# Side-chain swaps in a minibinder against acyl-homoserine-lactone synthase

The target is acyl-homoserine-lactone synthase, an enzyme that makes bacterial quorum-sensing signals. Its site combines strands, helices and loops, with aromatic and aliphatic side chains alongside several arginines. The binder has 65 residues, arranged as two helices joined by a loop.

Target sequence: MEILKNYDRELHPELFEQMFRGRASVFHERLNWPVTVCDGLEIDYYDRELEPAYILDVDERGTVRGSLRLLPTTAETMITREFLDFFDEPVDIIDPLMWECTKFCVHDGDAGTSVRLLLGLHDLCTSCGIERIIGLYELQMERVYARLGWTPERFAKAKPGFGNLAVGIWTVDEESHRRLLRSLARRCST

Starting binder sequence: GLEELEKKDDDLIDAFLMEVAFLFPPGPFEFMKPEAREAYHRQLKEFFKVFDEVAEEEERERRRQ

Backbone model:
Amino acid sequence: MEILKNYDRELHPELFEQMFRGRASVFHERLNWPVTVCDGLEIDYYDRELEPAYILDVDERGTVRGSLRLLPTTAETMITREFLDFFDEPVDIIDPLMWECTKFCVHDGDAGTSVRLLLGLHDLCTSCGIERIIGLYELQMERVYARLGWTPERFAKAKPGFGNLAVGIWTVDEESHRRLLRSLARRCST
Amino acid sequence: GLEELEKKDDDLIDAFLMEVAFLFPPGPFEFMKPEAREAYHRQLKEFFKVFDEVAEEEERERRRQ
């Protein structure tokens, strides 16, 4: 598991290239999201202009299997910059102990990639004193989060006409950590 | 038993997330092209149909124990 800041690009250009190509492959090619792709790389305003953190699941050969992006709520996030008007609730929370998770994707992964990424995120939060993760998601995914072991509290539901979107808050606590560890252990059993 | 059913759930979720869905999408699904959004929702519906069938079997097995 690798934790990278945007300023680490010069030290790890091959990892960043794999992440941005993986994002383009998943979001643009596979799922046809209206993301911007240039030379096979999906890089957006937040990657270029802000200071995100990234968590990458990297195997022993240096292959990135999946990734996610973190943005502090004390600066611009995707929720507050692009989606504030989707909600009646005040989703523009500013809290140095709350970060936004976006761009979670599995590109060249295995059965454990999603759980390893969630554990990596949870462990990073614990070590840094981050108390909560905020994220935009489709409501149907709540059942998937529950089975993986880390379930949000639903903070807001989008207005009619914006689909089944929600803003959720994942609390960093011992119970969710234990559930994620059990989920990983089940996948590692032979 | 319940352990085998739990493993089936894990396998279904992991396969699904490797192909079509993600935990934290890059934005609202309304931004997808209509055809892509319809295909994605159809895949979600098919996934949850199987997911619900496993959950019903888990409940029956739990009652037997």

Every structure here, and every verdict on whether binding rises, falls or holds, comes from computation rather than measurement.

1. The first candidate carries D9L in the binder's first helix. The starting design cannot be placed reliably on the target, so Asp9 has no contacts to describe. The candidate ranks far better than the start and becomes the best design so far. Leu9 lies against target Arg147. An aspartate might seem the natural partner for arginine, but the arginine's long aliphatic stem probably offers a good surface for leucine.

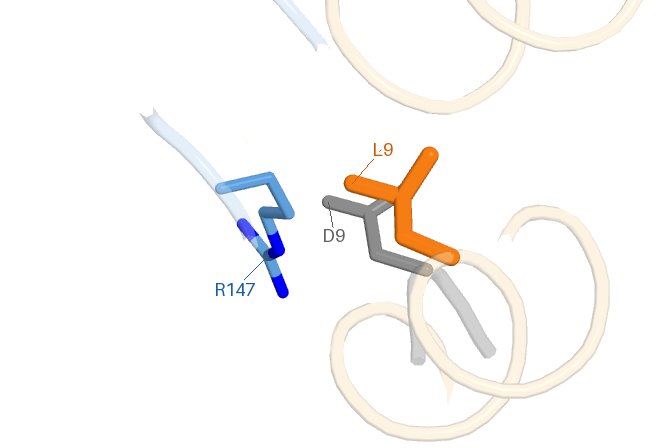
D9L beside target Arg147, with the old side chain gray, the new one orange and the target residue blue. Each close-up shows one of several predicted models, with close polar atoms joined by dashes; some don't hold up in repeat predictions, and the text doesn't count them.

2. P26G removes a binder loop proline that rests against target Phe27, Trp33 and Lys103. Computed binding is essentially unchanged, and the swap is not kept. Gly26 only grazes target Met78 and Phe83, while binder Phe22 gains a backbone hydrogen bond with target Phe104 and binder Leu23 and Phe24 lose some packing. The loop seems to resettle, with gains offsetting losses.

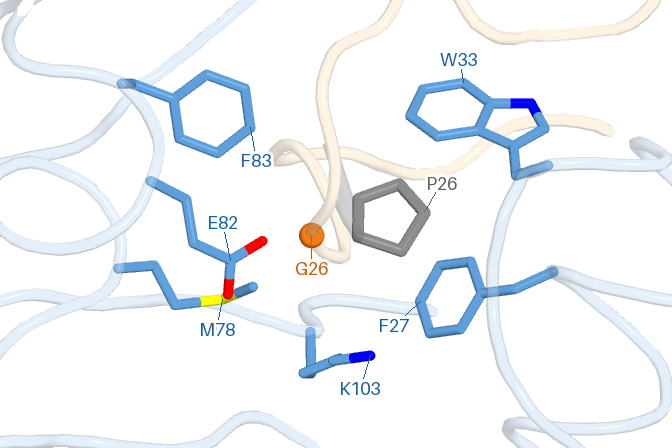
P26G with target Phe27, Trp33, Met78, Phe83 and Lys103.

3. F29V and F31S replace two aromatics in the binder's loop. Phe29 contacts target Trp33, Glu138 and Leu165, and Phe31 contacts target Pro34. The pair scores above the best design so far, and both swaps carry forward. Val29 now meets target Phe83 and Phe86, while Ser31 stays against Pro34. Smaller side chains may let the loop seat more easily, though neither swap can be credited alone.

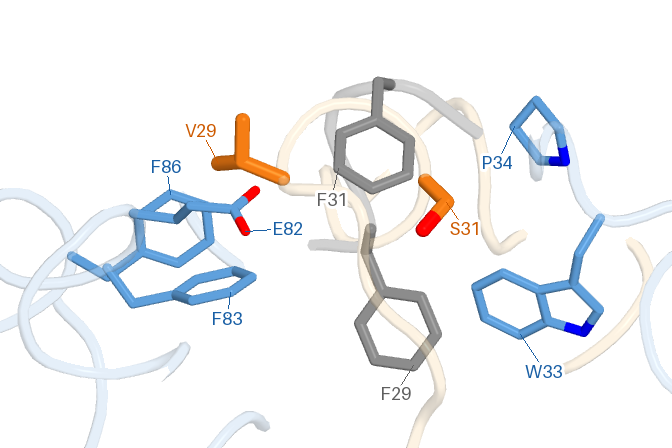
F29V and F31S, with the old binder laid onto the new pose, near target Trp33, Pro34, Phe83 and Phe86.

4. K33H changes a binder loop lysine with no consistent partner, and D52L changes a second-helix aspartate that forms a salt bridge with target Arg143. This candidate ranks worse and is set aside. His33 finds no lasting partner either, Leu52 hardly reaches Arg143, and binder Phe48 also comes off that arginine. The lost salt bridge is a plausible cause, although the two swaps are not separated.

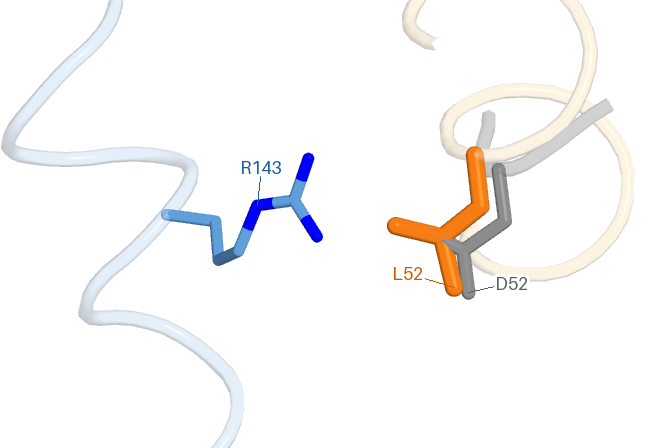
D52L beside target Arg143.

5. P26D puts a carboxylate in place of binder Pro26, which at this stage touches target Val35 and Lys103. Computed binding goes down sharply, so the proline stays. The variant has no dependable placement from which to read contacts. Since glycine is tolerated here in an earlier background, the trouble is probably the cost of burying a charge more than the loss of the ring.

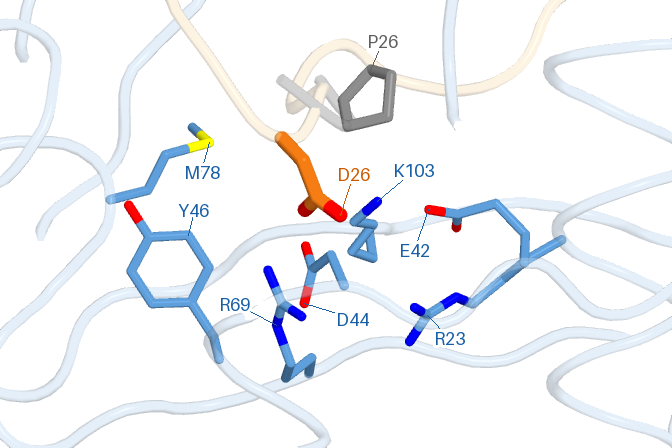
P26D, laid onto the earlier design's pose, among target Arg23, Glu42, Asp44, Tyr46, Arg69, Met78 and Lys103.

6. D10W and E58Q each remove an acid from a binder helix. Asp10 forms salt bridges with target Arg186 and Arg187, and Glu58 forms one with target Arg147. The candidate scores far below the best design so far and is dropped. Trp10 spreads over target Arg147, Leu148, Ser183 and Arg187, and Gln58 hydrogen-bonds to Arg147. These contacts, even with a new salt bridge from binder Glu6 to Arg147, apparently cannot replace the original charge pairing.

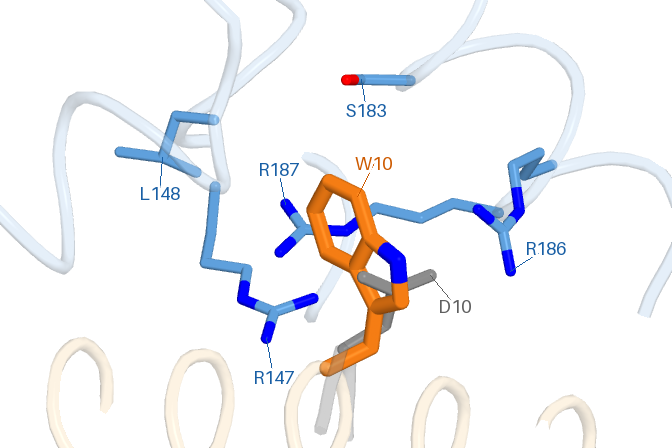
D10W with target Arg147, Leu148, Ser183, Arg186 and Arg187.

7. F22P and S31D both fall in the binder's loop, where Phe22 leans on target Phe104 and Ser31 on target Pro34. Together they are expected to enhance affinity greatly, and both are kept. The binder shifts, bringing Pro22 against target Phe27, Leu31 and Trp33, while Asp31 only brushes target Pro34 and Phe83. Binder Pro28 also gains target Phe83 and Leu165. Proline may stiffen the turn out of the first helix while fitting a hydrophobic patch, but this pair alone cannot assign the credit.

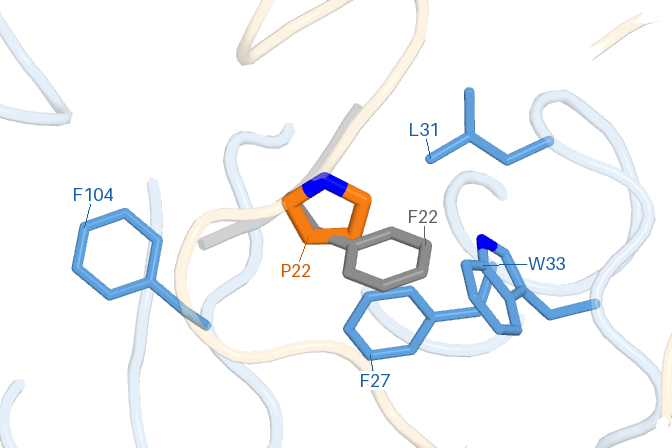
F22P with target Phe27, Leu31, Trp33 and Phe104.

8. D31S restores serine in place of binder Asp31, which lightly touches target Pro34 and Phe83. The candidate ranks about level with the best design so far, which retains its aspartate. Ser31 makes only glancing contact with Pro34, so the position seems to contribute little in this pose. That points to F22P as the source of the previous gain.

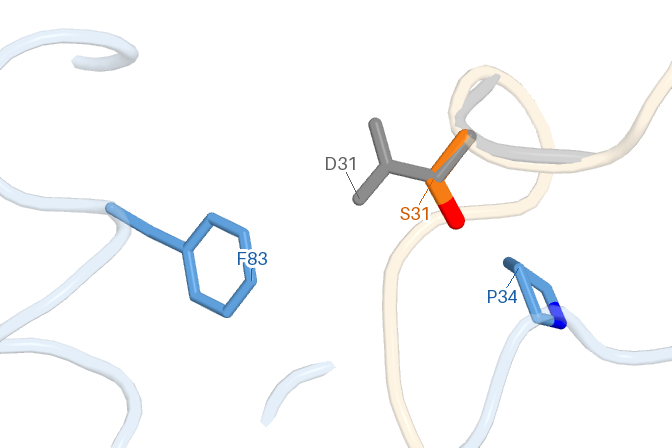
D31S near target Pro34 and Phe83.

9. P25D replaces a binder loop proline that sits against target Trp33. It ranks far worse and is not carried forward. Asp25 still touches Trp33 and adds target Phe27, while neighboring binder Phe24 loses target Thr102. A carboxylate among aromatic rings is likely to be poorly solvated, and the loop may also miss the proline's rigidity.

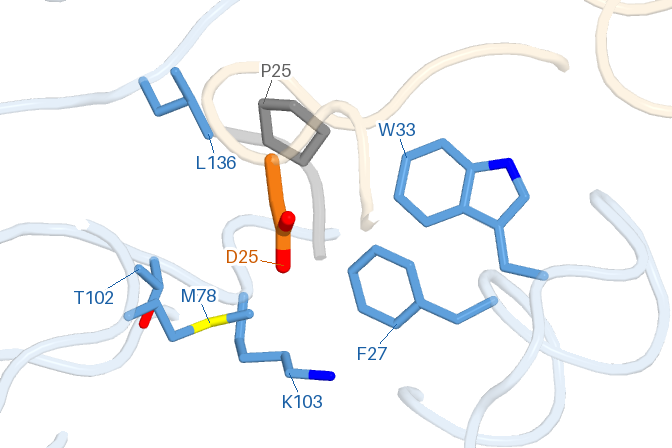
P25D with target Phe27, Trp33, Met78, Thr102, Lys103 and Leu136.

10. This candidate combines D14P and F24Y. Binder Asp14, in the first helix, touches target Ala111 and forms a salt bridge with Arg187. Binder Phe24, in the loop, nestles among target Cys101, Thr102, Phe104, Gly135 and Trp170, with backbone hydrogen bonds to Lys103 and Phe104. Computed binding goes down steeply, and neither swap is kept. The binder adopts a different pose, in which Pro14 skims target Met141 and Tyr24 lies against target Phe83, Phe86 and Leu165, hydrogen-bonding to Glu138. Proline may distort the helix, the hydroxyl may not fit the original pocket, or both.

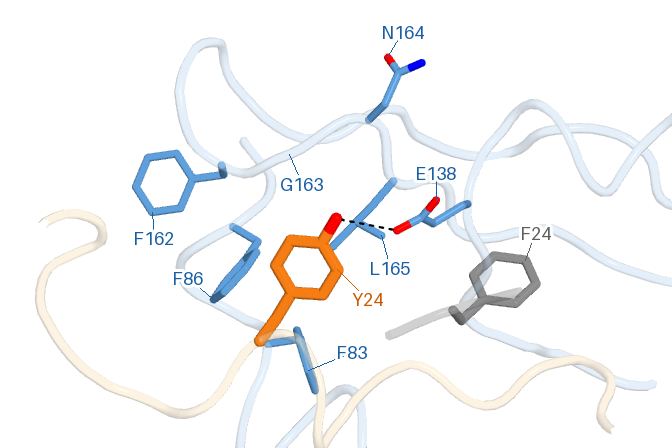
F24Y, with the old binder laid onto the new pose, near target Phe83, Phe86, Glu138 and Leu165.

11. F16L and F51L shrink an aromatic on each binder helix, Phe16 against target Met141 and Phe51 against target Arg143. The pair is expected to reduce affinity substantially and is set aside. Leu16 keeps Met141, but Leu51 scarcely reaches Arg143, and binder Phe47 loses target Val144. Broad rings may cover this target helix better than leucines do, though each swap's share is unknown.

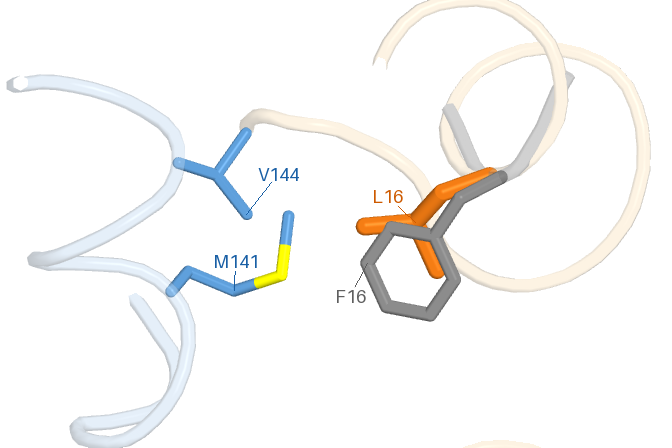
F16L with target Met141 and Val144.

12. D31S returns, now with F47I in the second helix. Binder Asp31 grazes target Pro34 and Phe83, and binder Phe47 rests on target Val144. This candidate scores above the best design so far and takes its place. Ser31 remains peripheral, and Ile47 has no persistent target contact. Elsewhere, binder Glu6 forms a salt bridge with target Arg147, and binder Val20 and Phe24 reach target Leu31 and Ile133 respectively, while some other packing is lost. Because D31S alone is neutral, F47I probably drives the gain, perhaps indirectly by changing how the helices settle.

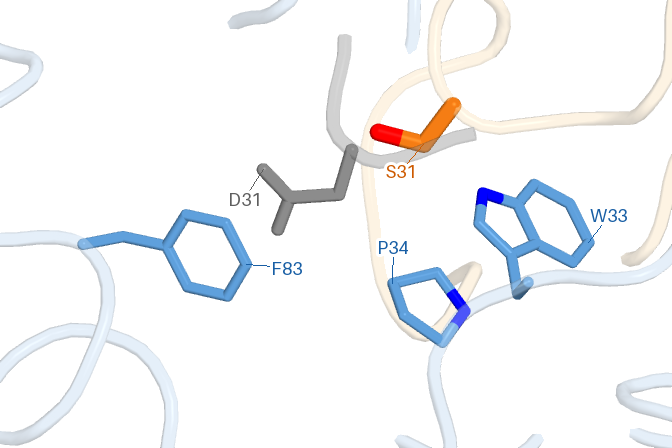
D31S near target Trp33, Pro34 and Phe83.

13. P25F and F51M replace binder Pro25, which touches target Trp33, and binder Phe51, which now spans target Arg143 and Arg147. Computed binding goes down, and both swaps are discarded. Phe25 contacts Trp33 and target Glu138, while Met51 keeps only Arg143. Binder Phe24 loses its backbone hydrogen bonds to target Lys103 and Tyr145. Either a disturbed loop or thinner coverage of the arginines could account for the decline.

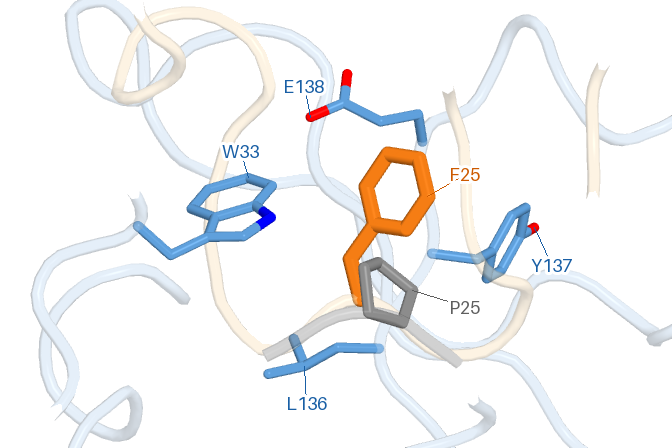
P25F with target Trp33, Leu136, Tyr137 and Glu138.

14. G27L adds a side chain at Gly27 in the binder's loop, which has only faint contact with target Trp33, Phe83, Glu138 and Leu165. Predicted affinity holds about steady, so the glycine stays. Leu27 settles against target Trp33 and Pro34, but binder Val20 and Phe24 lose target Leu31 and Gly135 respectively. The new packing appears to be an even trade.

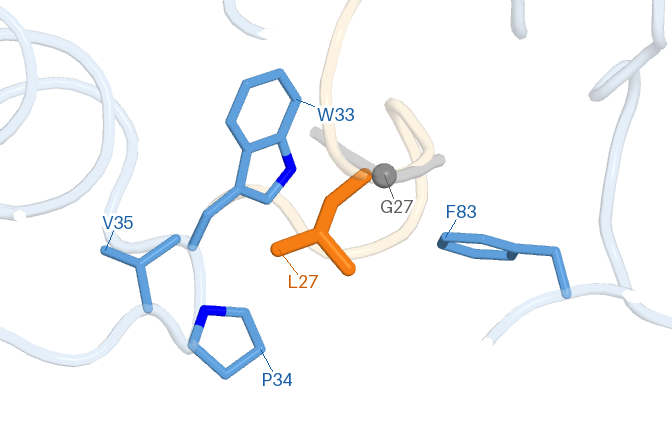
G27L with target Trp33, Pro34, Val35 and Phe83.

15. F16Y and E19I alter the binder's first helix, where Phe16 contacts target Met141 and Glu19 just reaches target Arg30 and Leu31. The candidate ranks worse and is not kept. Tyr16 and Ile19 have the same partners as their predecessors, so their own contacts do not explain the result. Binder Phe24 loses target Ile133 and its hydrogen bond to Tyr145 while gaining one to Phe104, which may reflect a less favorable seating of the loop.

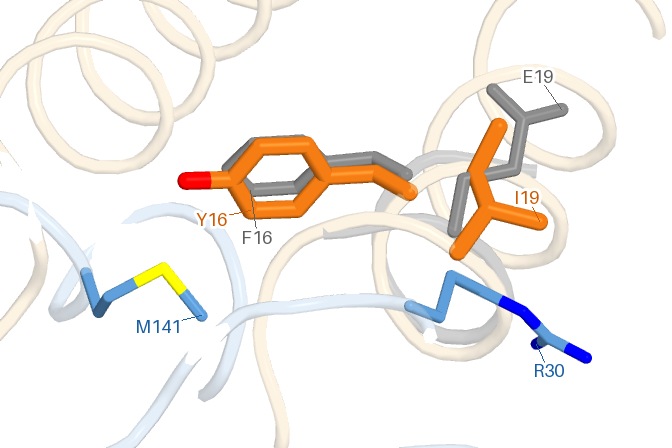
E19I and F16Y with target Arg30 and Met141.

The best design overall is candidate 12, which differs from the start by D9L, F22P, F29V, F31S and F47I. It ranks far better than the start, and its interface is predicted with confidence.

Final binder sequence: GLEELEKKLDDLIDAFLMEVAPLFPPGPVESMKPEAREAYHRQLKEIFKVFDEVAEEEERERRRQ

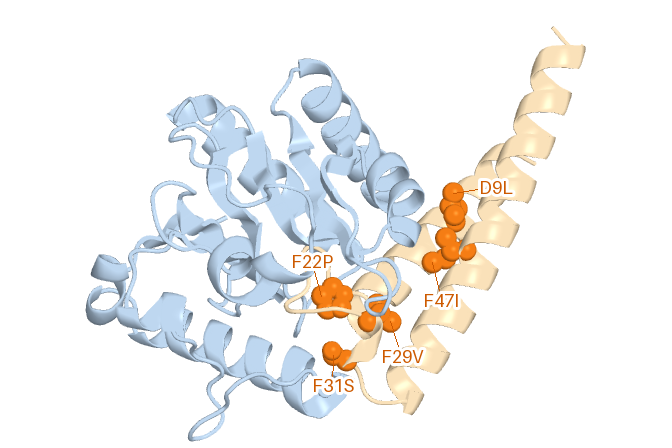
The whole final complex, with the target pale blue, the binder pale orange and side chains that differ from the start as orange spheres.

The predictions favor a hydrophobic, proline-rich binder loop at the center of the site. Binder Phe24 sits against the target's strands and hydrogen-bonds through its backbone to target Lys103 and Tyr145, while binder Leu23 meets target Phe104, Leu118, Tyr145 and Leu148. Prolines at binder positions 22 and 25 suit the surface around target Trp33. Small residues at 29 and 31 are favored over a pair of phenylalanines, and there is room for glycine at 26 or leucine at 27.

On the binder's helices, the predictions favor meeting the target's arginines with both packing and charge. Leu9, Phe48 and Phe51 cover target Arg143 and Arg147, while Glu6, Asp10, Asp14 and Asp52 supply salt bridges across target Arg143, Arg147, Arg186 and Arg187. Binder Phe16 covers target Met141, and isoleucine appears preferable at binder position 47 despite lacking a steady contact. The clearest thing to avoid is aspartate at binder position 25 or 26. On the less certain evidence of paired swaps, the predictions also disfavor removing the salt-bridging acids, putting proline within the first helix, and replacing binder Phe16, Phe24 or Phe51.